A binder for this site on the bacterial chemotaxis protein CheW has to deal with mixed chemistry: aliphatic side chains on the strands lie beside loops that offer backbone groups, acidic residues and further nonpolar surface.

Target sequence: MSEERKLCTFYVDKYFFGIDVSRIQEVIRYQEMTTVPLADERISGLINLRGQIVTAINMRTRLEFSPLSEHEKPTNVIVRVEDGAVSFLVDDIGDVIDISVEHFEPLPENLKGELRAVLKEVCKLEDELLLILDIDKVISLGQLEQNVI

Starting minibinder, 92 residues: HKTVKEELVEAQKVVIDMFFENGLTPENLNAARLIMKSLANEAKKEKVKRKEFEKDIKKLKKLIRKKAKKYGASPKNTKDFIQIFEDFLKAV

This is the structural model for those sequences.
């Protein structure tokens, strides 16, 4: 049996995304958030998960896609980051799938814009392309050149 | 009819309240850093100058120290939280 990666999959607009399952804390349905006035428009709000404060990123806004209709509620994919967690608000969850490492390929040249900016690789599946997110790039919402750390 | 600067200060008060209500843990401080970075970017976009925030940040730091006593927050986590607001001021 060849080496495999287990991926949590989900949909945003017409695109199919994956994240390594080891980076997923949990998946939860939509819930109300605390809004922070004048925060970046790509941040939908803050979620309290049992005392853990999680920033919710609207993936449609992050990728410069059209918003969901007012009747549609996104799903929260809670992703582990260095010192906590972030929520990716997505349209729908997909299956958890196992993919052989040999099927992962570099980004094709036709991917552009913010979509390309948040990906690290792709995986060609039978009838669709799976886009592998780079979590750190997704949460990088406006790089500053200053040394503030 | 608040100014953008006044709205940014109110947003920072929301951050302070929520984080004390849920605990100043190292994990929660990362969420605070992300939000405060976004507010600094908005201040720069709206061309609100660092000098306009200096008095407000001083007041917010005093508020944080007062709440830290009330909630019994650790000195280290309180210092790290205050640093986030000092970093906001430097970023603007």

All the structures and binding outcomes here were predicted by computer, and none was measured.

At the start, binder helix 1 lay against CheW's Pro37 and Leu38 and reached across to its Leu46 and Ile53. Helix 2 also met the target's Ile53, and extended between the loops holding its Asp83 and Asp40.

The first design changed glutamate 7 to alanine and alanine 11 to leucine in helix 1, and asparagine 28 to isoleucine and isoleucine 35 to valine in helix 2. On CheW, the glutamate had touched Leu38 and the alanine Pro37, the asparagine had hydrogen-bonded to the Gly51 and Ile53 backbone, and the isoleucine had rested against Val36, Ile43 and Leu46. The set was computed to be strongly unfavorable. No reliable binding mode emerged, so lost hydrogen bonding, crowding at position 11 and poorer filling at 35 were only possible explanations.

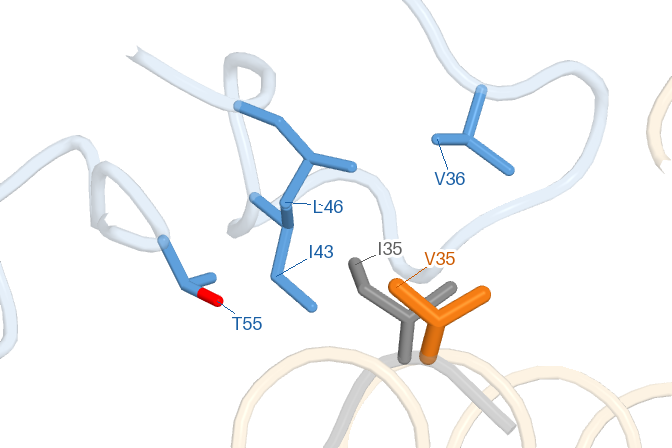
Isoleucine 35 to valine, overlaid on the starting pose near CheW's Val36, Ile43 and Leu46, with the old side chain gray, the new one orange and target residues blue. Here and below, any dashes link polar atoms that lie close in one sampled model; the text follows the consensus of the predictions, so the two can differ.

Again from the start, the next design combined glutamate 7 to phenylalanine, asparagine 30 to histidine, serine 38 to valine and asparagine 41 to glutamate. The old residues had, respectively, touched CheW's Leu38, touched its Asp83, hydrogen-bonded to its Asp40 backbone and grazed its Gly142 and Leu144. The prediction was unfavorable. The histidine reached target Val81 and Gly84, but the phenylalanine only brushed Pro37, and the valine met Asp40 without a hydroxyl to bond with. Those losses may have outweighed the added packing.

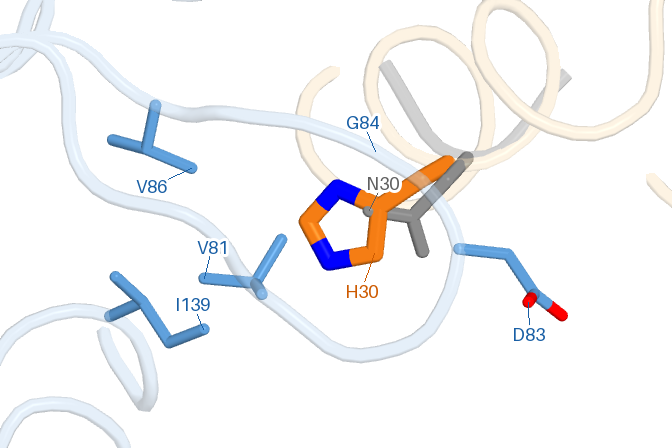
Asparagine 30 to histidine beside CheW's Val81, Asp83 and Gly84.

Alanine 11 to glycine removed a helix 1 methyl group that had rested on CheW's Pro37. This was computed to be favorable and was kept. Glycine only skimmed target Val36 and Pro37. It may have eased the fit against that loop, though the contacts offered no clear explanation.

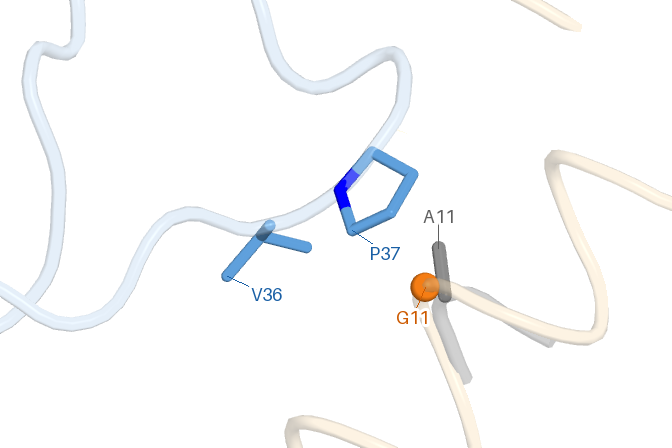
Alanine 11 to glycine opposite CheW's Val36 and Pro37.

Next came glutamate 42 to arginine, where helix 2 had hardly reached CheW's Leu38. The computed effect was favorable, making this the best design so far. Arginine lay against target Leu38 and hydrogen-bonded to the Ala39 backbone. A positive charge probably also suited a loop bearing Asp40 and Glu41.

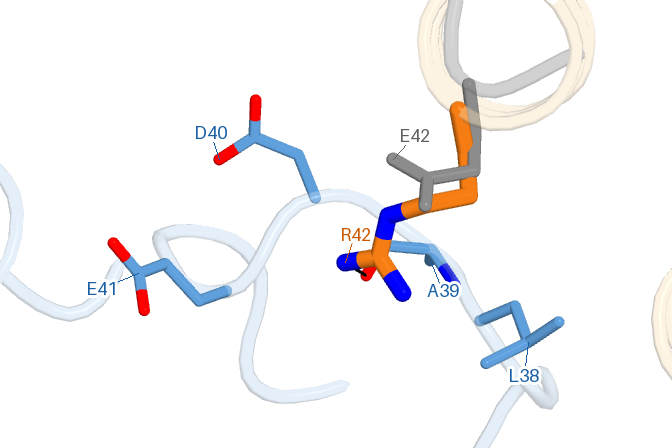
Glutamate 42 to arginine at the CheW loop from Leu38 to Glu41.

Alanine 31 to arginine replaced a small helix 2 residue seated on CheW's Ile53. It came out as unfavorable in the calculation. The arginine brushed target Ile53, Thr55, Val81 and the Asp83 loop without settling on any, suggesting that a compact side chain fitted here better.

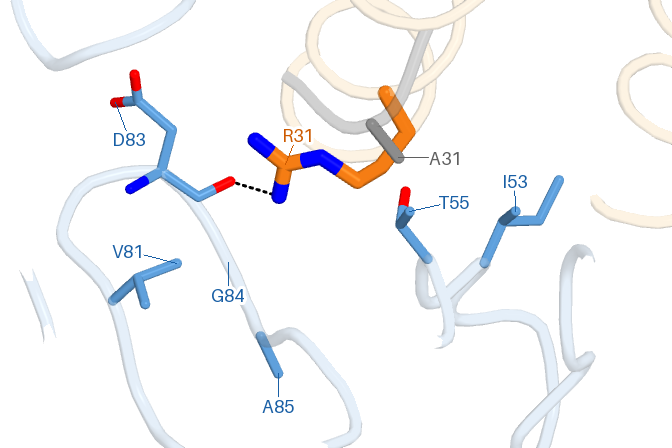
Alanine 31 to arginine among CheW's Ile53, Thr55, Val81 and Asp83.

Another design made valine 14 to glutamine, asparagine 22 to tyrosine, glutamate 27 to leucine and asparagine 41 to serine. On CheW, the valine had touched Pro37, the first asparagine had hydrogen-bonded to Asn48, the glutamate had met Asp83 and Gly84, and the other asparagine had grazed Leu141. Together they were computed to be highly unfavorable. Tyrosine still lay on target Asn48 but lost the hydrogen bond, and leucine made only faint contact. New bonds, including one from the glutamine to CheW's Thr35 backbone, apparently did not compensate.

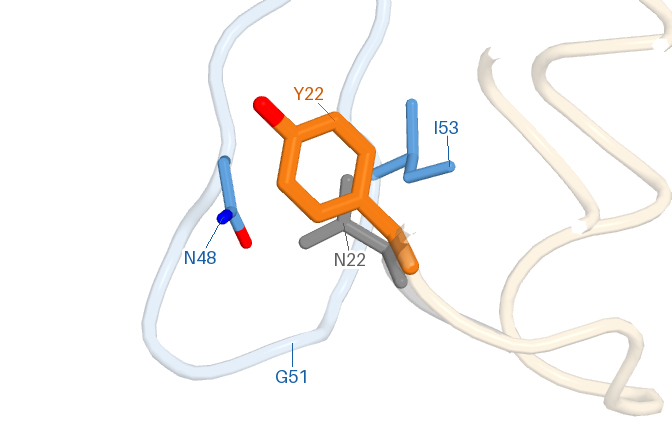
Asparagine 22 to tyrosine near CheW's Asn48, Gly51 and Ile53.

Glycine 11 to alanine, proline 26 to serine, asparagine 41 to glycine and arginine 42 to glutamate came together. The first three had made only glancing contacts, while the arginine had held CheW's Leu38 and Ala39. The computed result was unfavorable by a wide margin. Glutamate lost the backbone hydrogen bond and returned a negative charge to the acidic loop, and the adjacent glycine may have loosened helix 2.

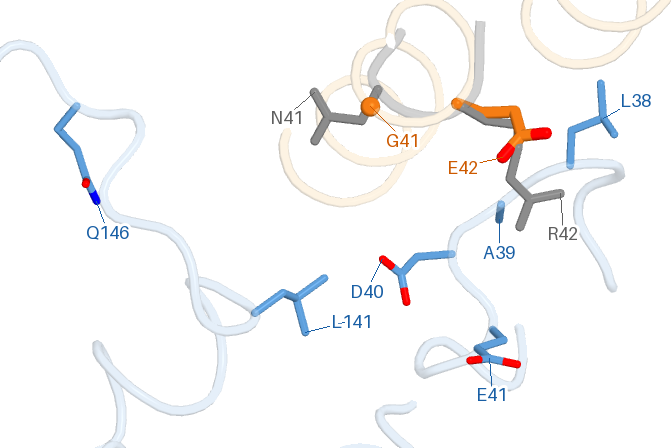
Arginine 42 to glutamate and asparagine 41 to glycine, with CheW's Leu38, Ala39, Asp40 and Leu141.

Glutamate 10 to methionine altered a helix 1 residue at the fringe of CheW's Pro37. It was computed to be neutral and was not kept. Methionine stayed just as peripheral, so it probably buried little nonpolar surface.

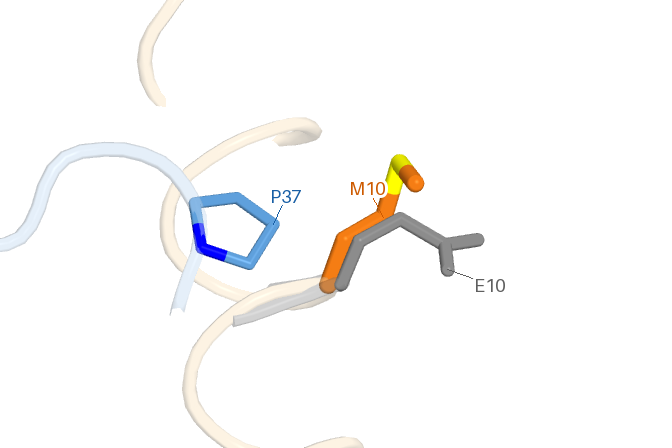
Glutamate 10 to methionine beside CheW's Pro37.

Asparagine 30 to tryptophan enlarged a helix 2 residue that had leaned on CheW's Asp83. The prediction was favorable, and the mutation joined Gly11 and Arg42 in the best design so far. The indole retained that contact and spread over target Val81, Gly84, Val86 and Ile139, likely covering a hydrophobic patch that asparagine could not.

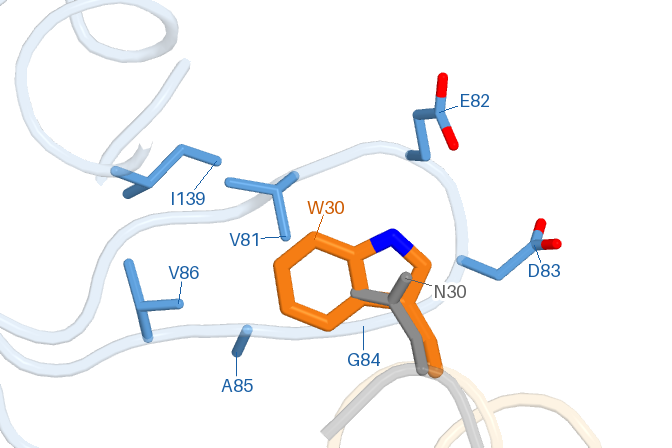
Asparagine 30 to tryptophan with CheW's Val81, Asp83, Val86 and Ile139.

The following design carried asparagine 28 to tyrosine, leucine 34 to glutamate, arginine 42 to tyrosine and lysine 44 to glutamine. On CheW, the asparagine had bonded to the Gly51 and Ile53 backbone, the leucine had covered Thr55, the arginine had bonded to Ala39, and the lysine had grazed Val148. This was computed to be very unfavorable. Binder Tyr28 still found backbone partners, but Glu34 had no stable contact and Tyr42 packed without a hydrogen bond. Placing a charge at the formerly nonpolar position 34 was one plausible cost.

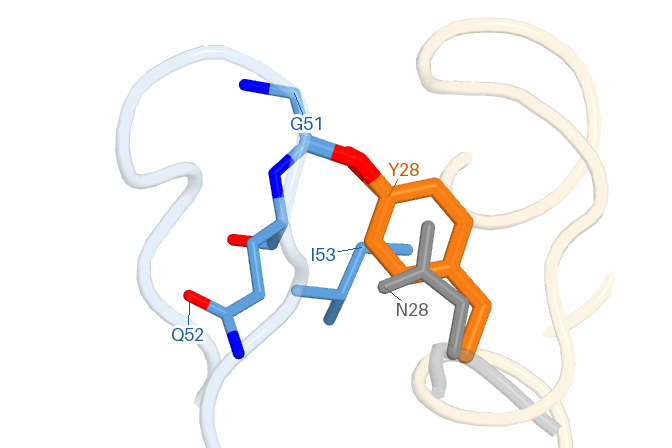
Asparagine 28 to tyrosine against CheW's Gly51, Gln52 and Ile53.

Methionine 18 to histidine was then combined with leucine 34 to proline, isoleucine 35 to alanine and arginine 42 to serine. The methionine had spanned CheW's Thr34, Leu46, Asn48 and Ile53, the leucine its Thr55, the isoleucine its Val36 and Ile43, and the arginine its Leu38 and Ala39. The computed outcome was sharply unfavorable. Histidine and serine both formed hydrogen bonds, but alanine scarcely reached the target. Lost hydrophobic bulk and a proline within helix 2 were the likely liabilities.

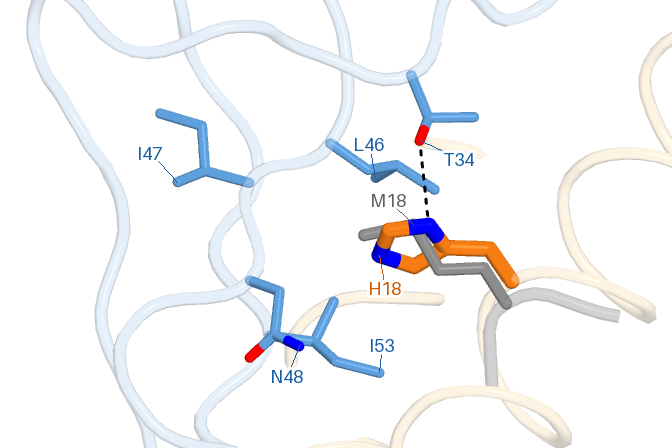
Methionine 18 to histidine near CheW's Thr34, Leu46 and Ile53.

Glutamate 27 to glycine removed a helix 2 side chain that had hydrogen-bonded to CheW's Gln52 and touched its Asp83 and Gly84. The prediction was essentially unchanged, and glutamate stayed. Glycine kept only light contact with the loop, so those interactions seemed dispensable.

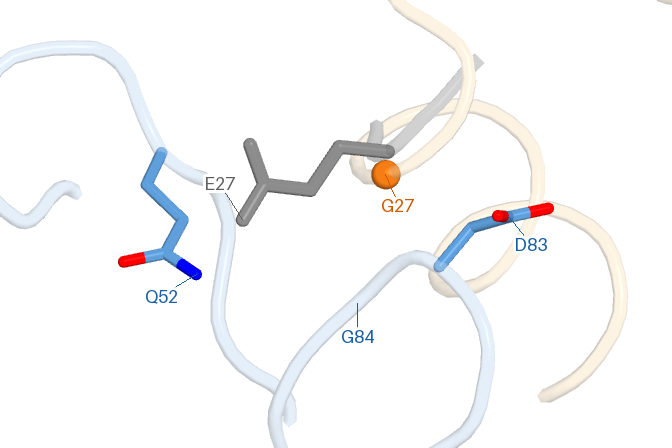
Glutamate 27 to glycine with CheW's Gln52, Asp83 and Gly84.

A further design made phenylalanine 19 to histidine, glutamate 27 to glutamine, tryptophan 30 to phenylalanine and arginine 42 to lysine. Their CheW partners had included Ile53, Gln52, the Val81 patch and the Leu38 loop, respectively. It was computed to be neutral and was set aside. Histidine stayed on target Ile53, phenylalanine covered Val81 and Val86, and lysine lay against Ala39 and Asp40. Retaining an aromatic ring at 30 and a positive charge at 42 may have sufficed.

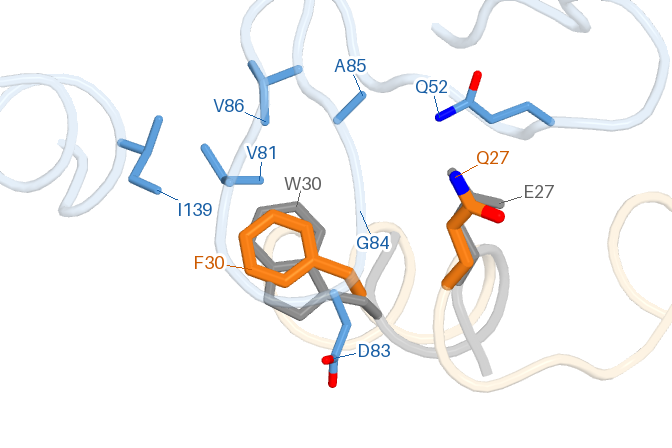
Tryptophan 30 to phenylalanine and glutamate 27 to glutamine, with CheW's Gln52, Val81, Asp83 and Val86.

Glycine 11 to alanine was next made alone, where glycine had skimmed CheW's Val36 and Pro37. No real difference was computed, so glycine remained. The methyl group settled back on target Pro37. Glycine's earlier advantage thus appeared to depend on the surrounding sequence, which now included Trp30 and Arg42.

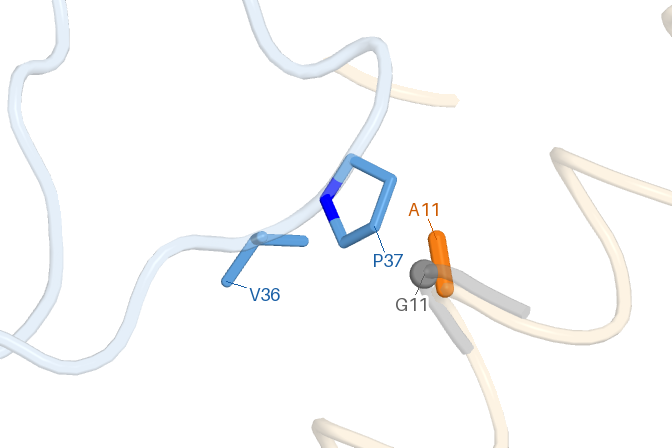
Glycine 11 to alanine opposite CheW's Val36 and Pro37.

Glutamate 7 to leucine, asparagine 22 to glutamine, leucine 34 to phenylalanine and lysine 44 to tyrosine followed as a set. In that order, the old residues had touched CheW's Leu38, bonded to its Asn48, covered its Thr55 and grazed its Val148. The computed effect was neutral, and none was carried forward. Glutamine preserved the hydrogen bond, and phenylalanine extended to target Ile57, Ile139 and Leu141. The contacts did not explain why this brought no net gain.

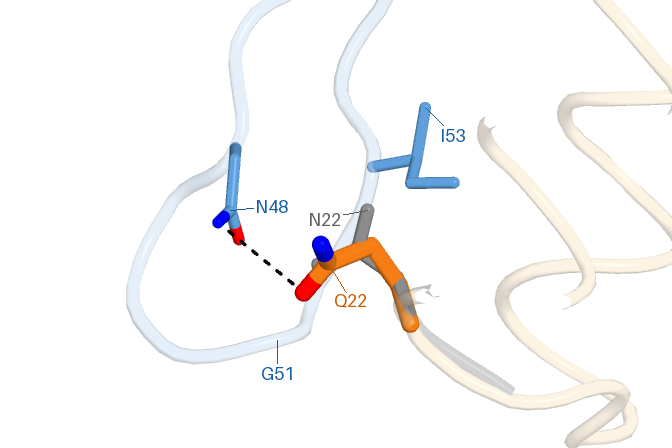
Asparagine 22 to glutamine near CheW's Asn48, Gly51 and Ile53.

Another combination was phenylalanine 19 to serine, leucine 34 to phenylalanine, isoleucine 35 to methionine and lysine 44 to arginine. On CheW, the phenylalanine had touched Ile53, the leucine Thr55, the isoleucine Val36 and Ile43, and the lysine, faintly, Val148. This was computed to be favorable, and all were kept. The new phenylalanine added target Ile139 and the methionine added Ala39 and Leu46, while serine and arginine made little or no contact. Fuller packing along helix 2 was the likely reason, though no mutation was isolated and binder Phe34 had also appeared in a neutral design.

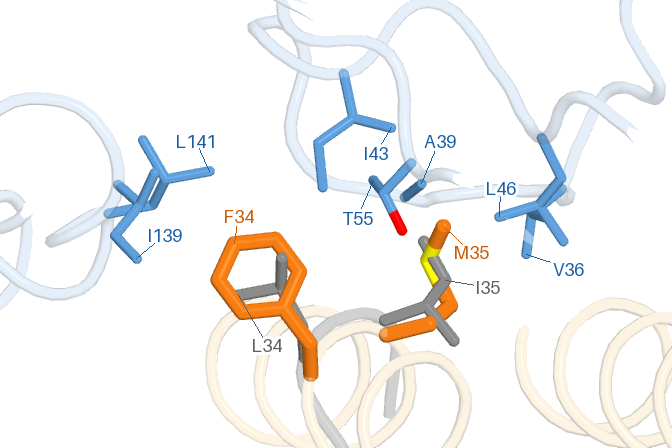
Isoleucine 35 to methionine and leucine 34 to phenylalanine, with CheW's Val36, Ile43, Leu46, Thr55 and Ile139.

That design was the best overall, with a confidently modelled interface and predicted binding far more favorable than at the start. It differed by Gly11, Ser19, Trp30, Phe34, Met35, Arg42 and Arg44.

Its sequence: HKTVKEELVEGQKVVIDMSFENGLTPENLWAARFMMKSLANRARKEKVKRKEFEKDIKKLKKLIRKKAKKYGASPKNTKDFIQIFEDFLKAV

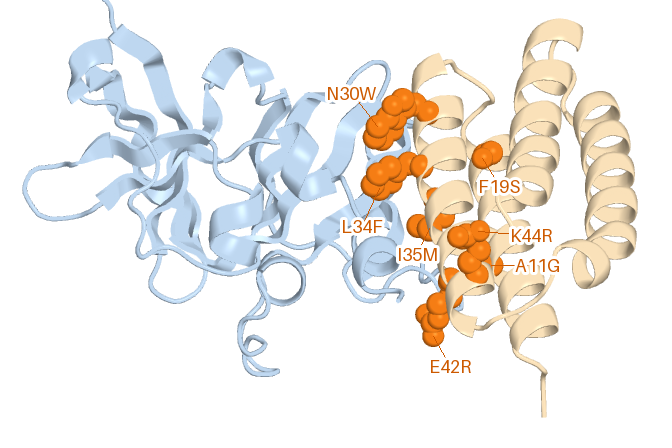
The whole final complex, with CheW pale blue, the binder pale orange and side chains that differ from the start as orange spheres.

For this face of CheW, the predictions favored a hydrophobic interface led by binder helix 2: an aromatic at 30 over the target's Val81 and Val86, large nonpolar residues at 34 and 35, and a small one at 31, supported by Met18 from helix 1. Around it, the better designs kept hydrogen bonds from binder Asn22 to target Asn48 and from binder Asn28 and Ser38 to the target backbone, plus a positive residue at 42 beside the acidic loop. Binder positions 10, 19 and 27 looked more tolerant. The predictions argued against arginine at 31 and glutamate at 42 and, less certainly because the mutations came in groups, against a charge or proline at 34, a smaller residue at 35, or losing those hydrogen bonds.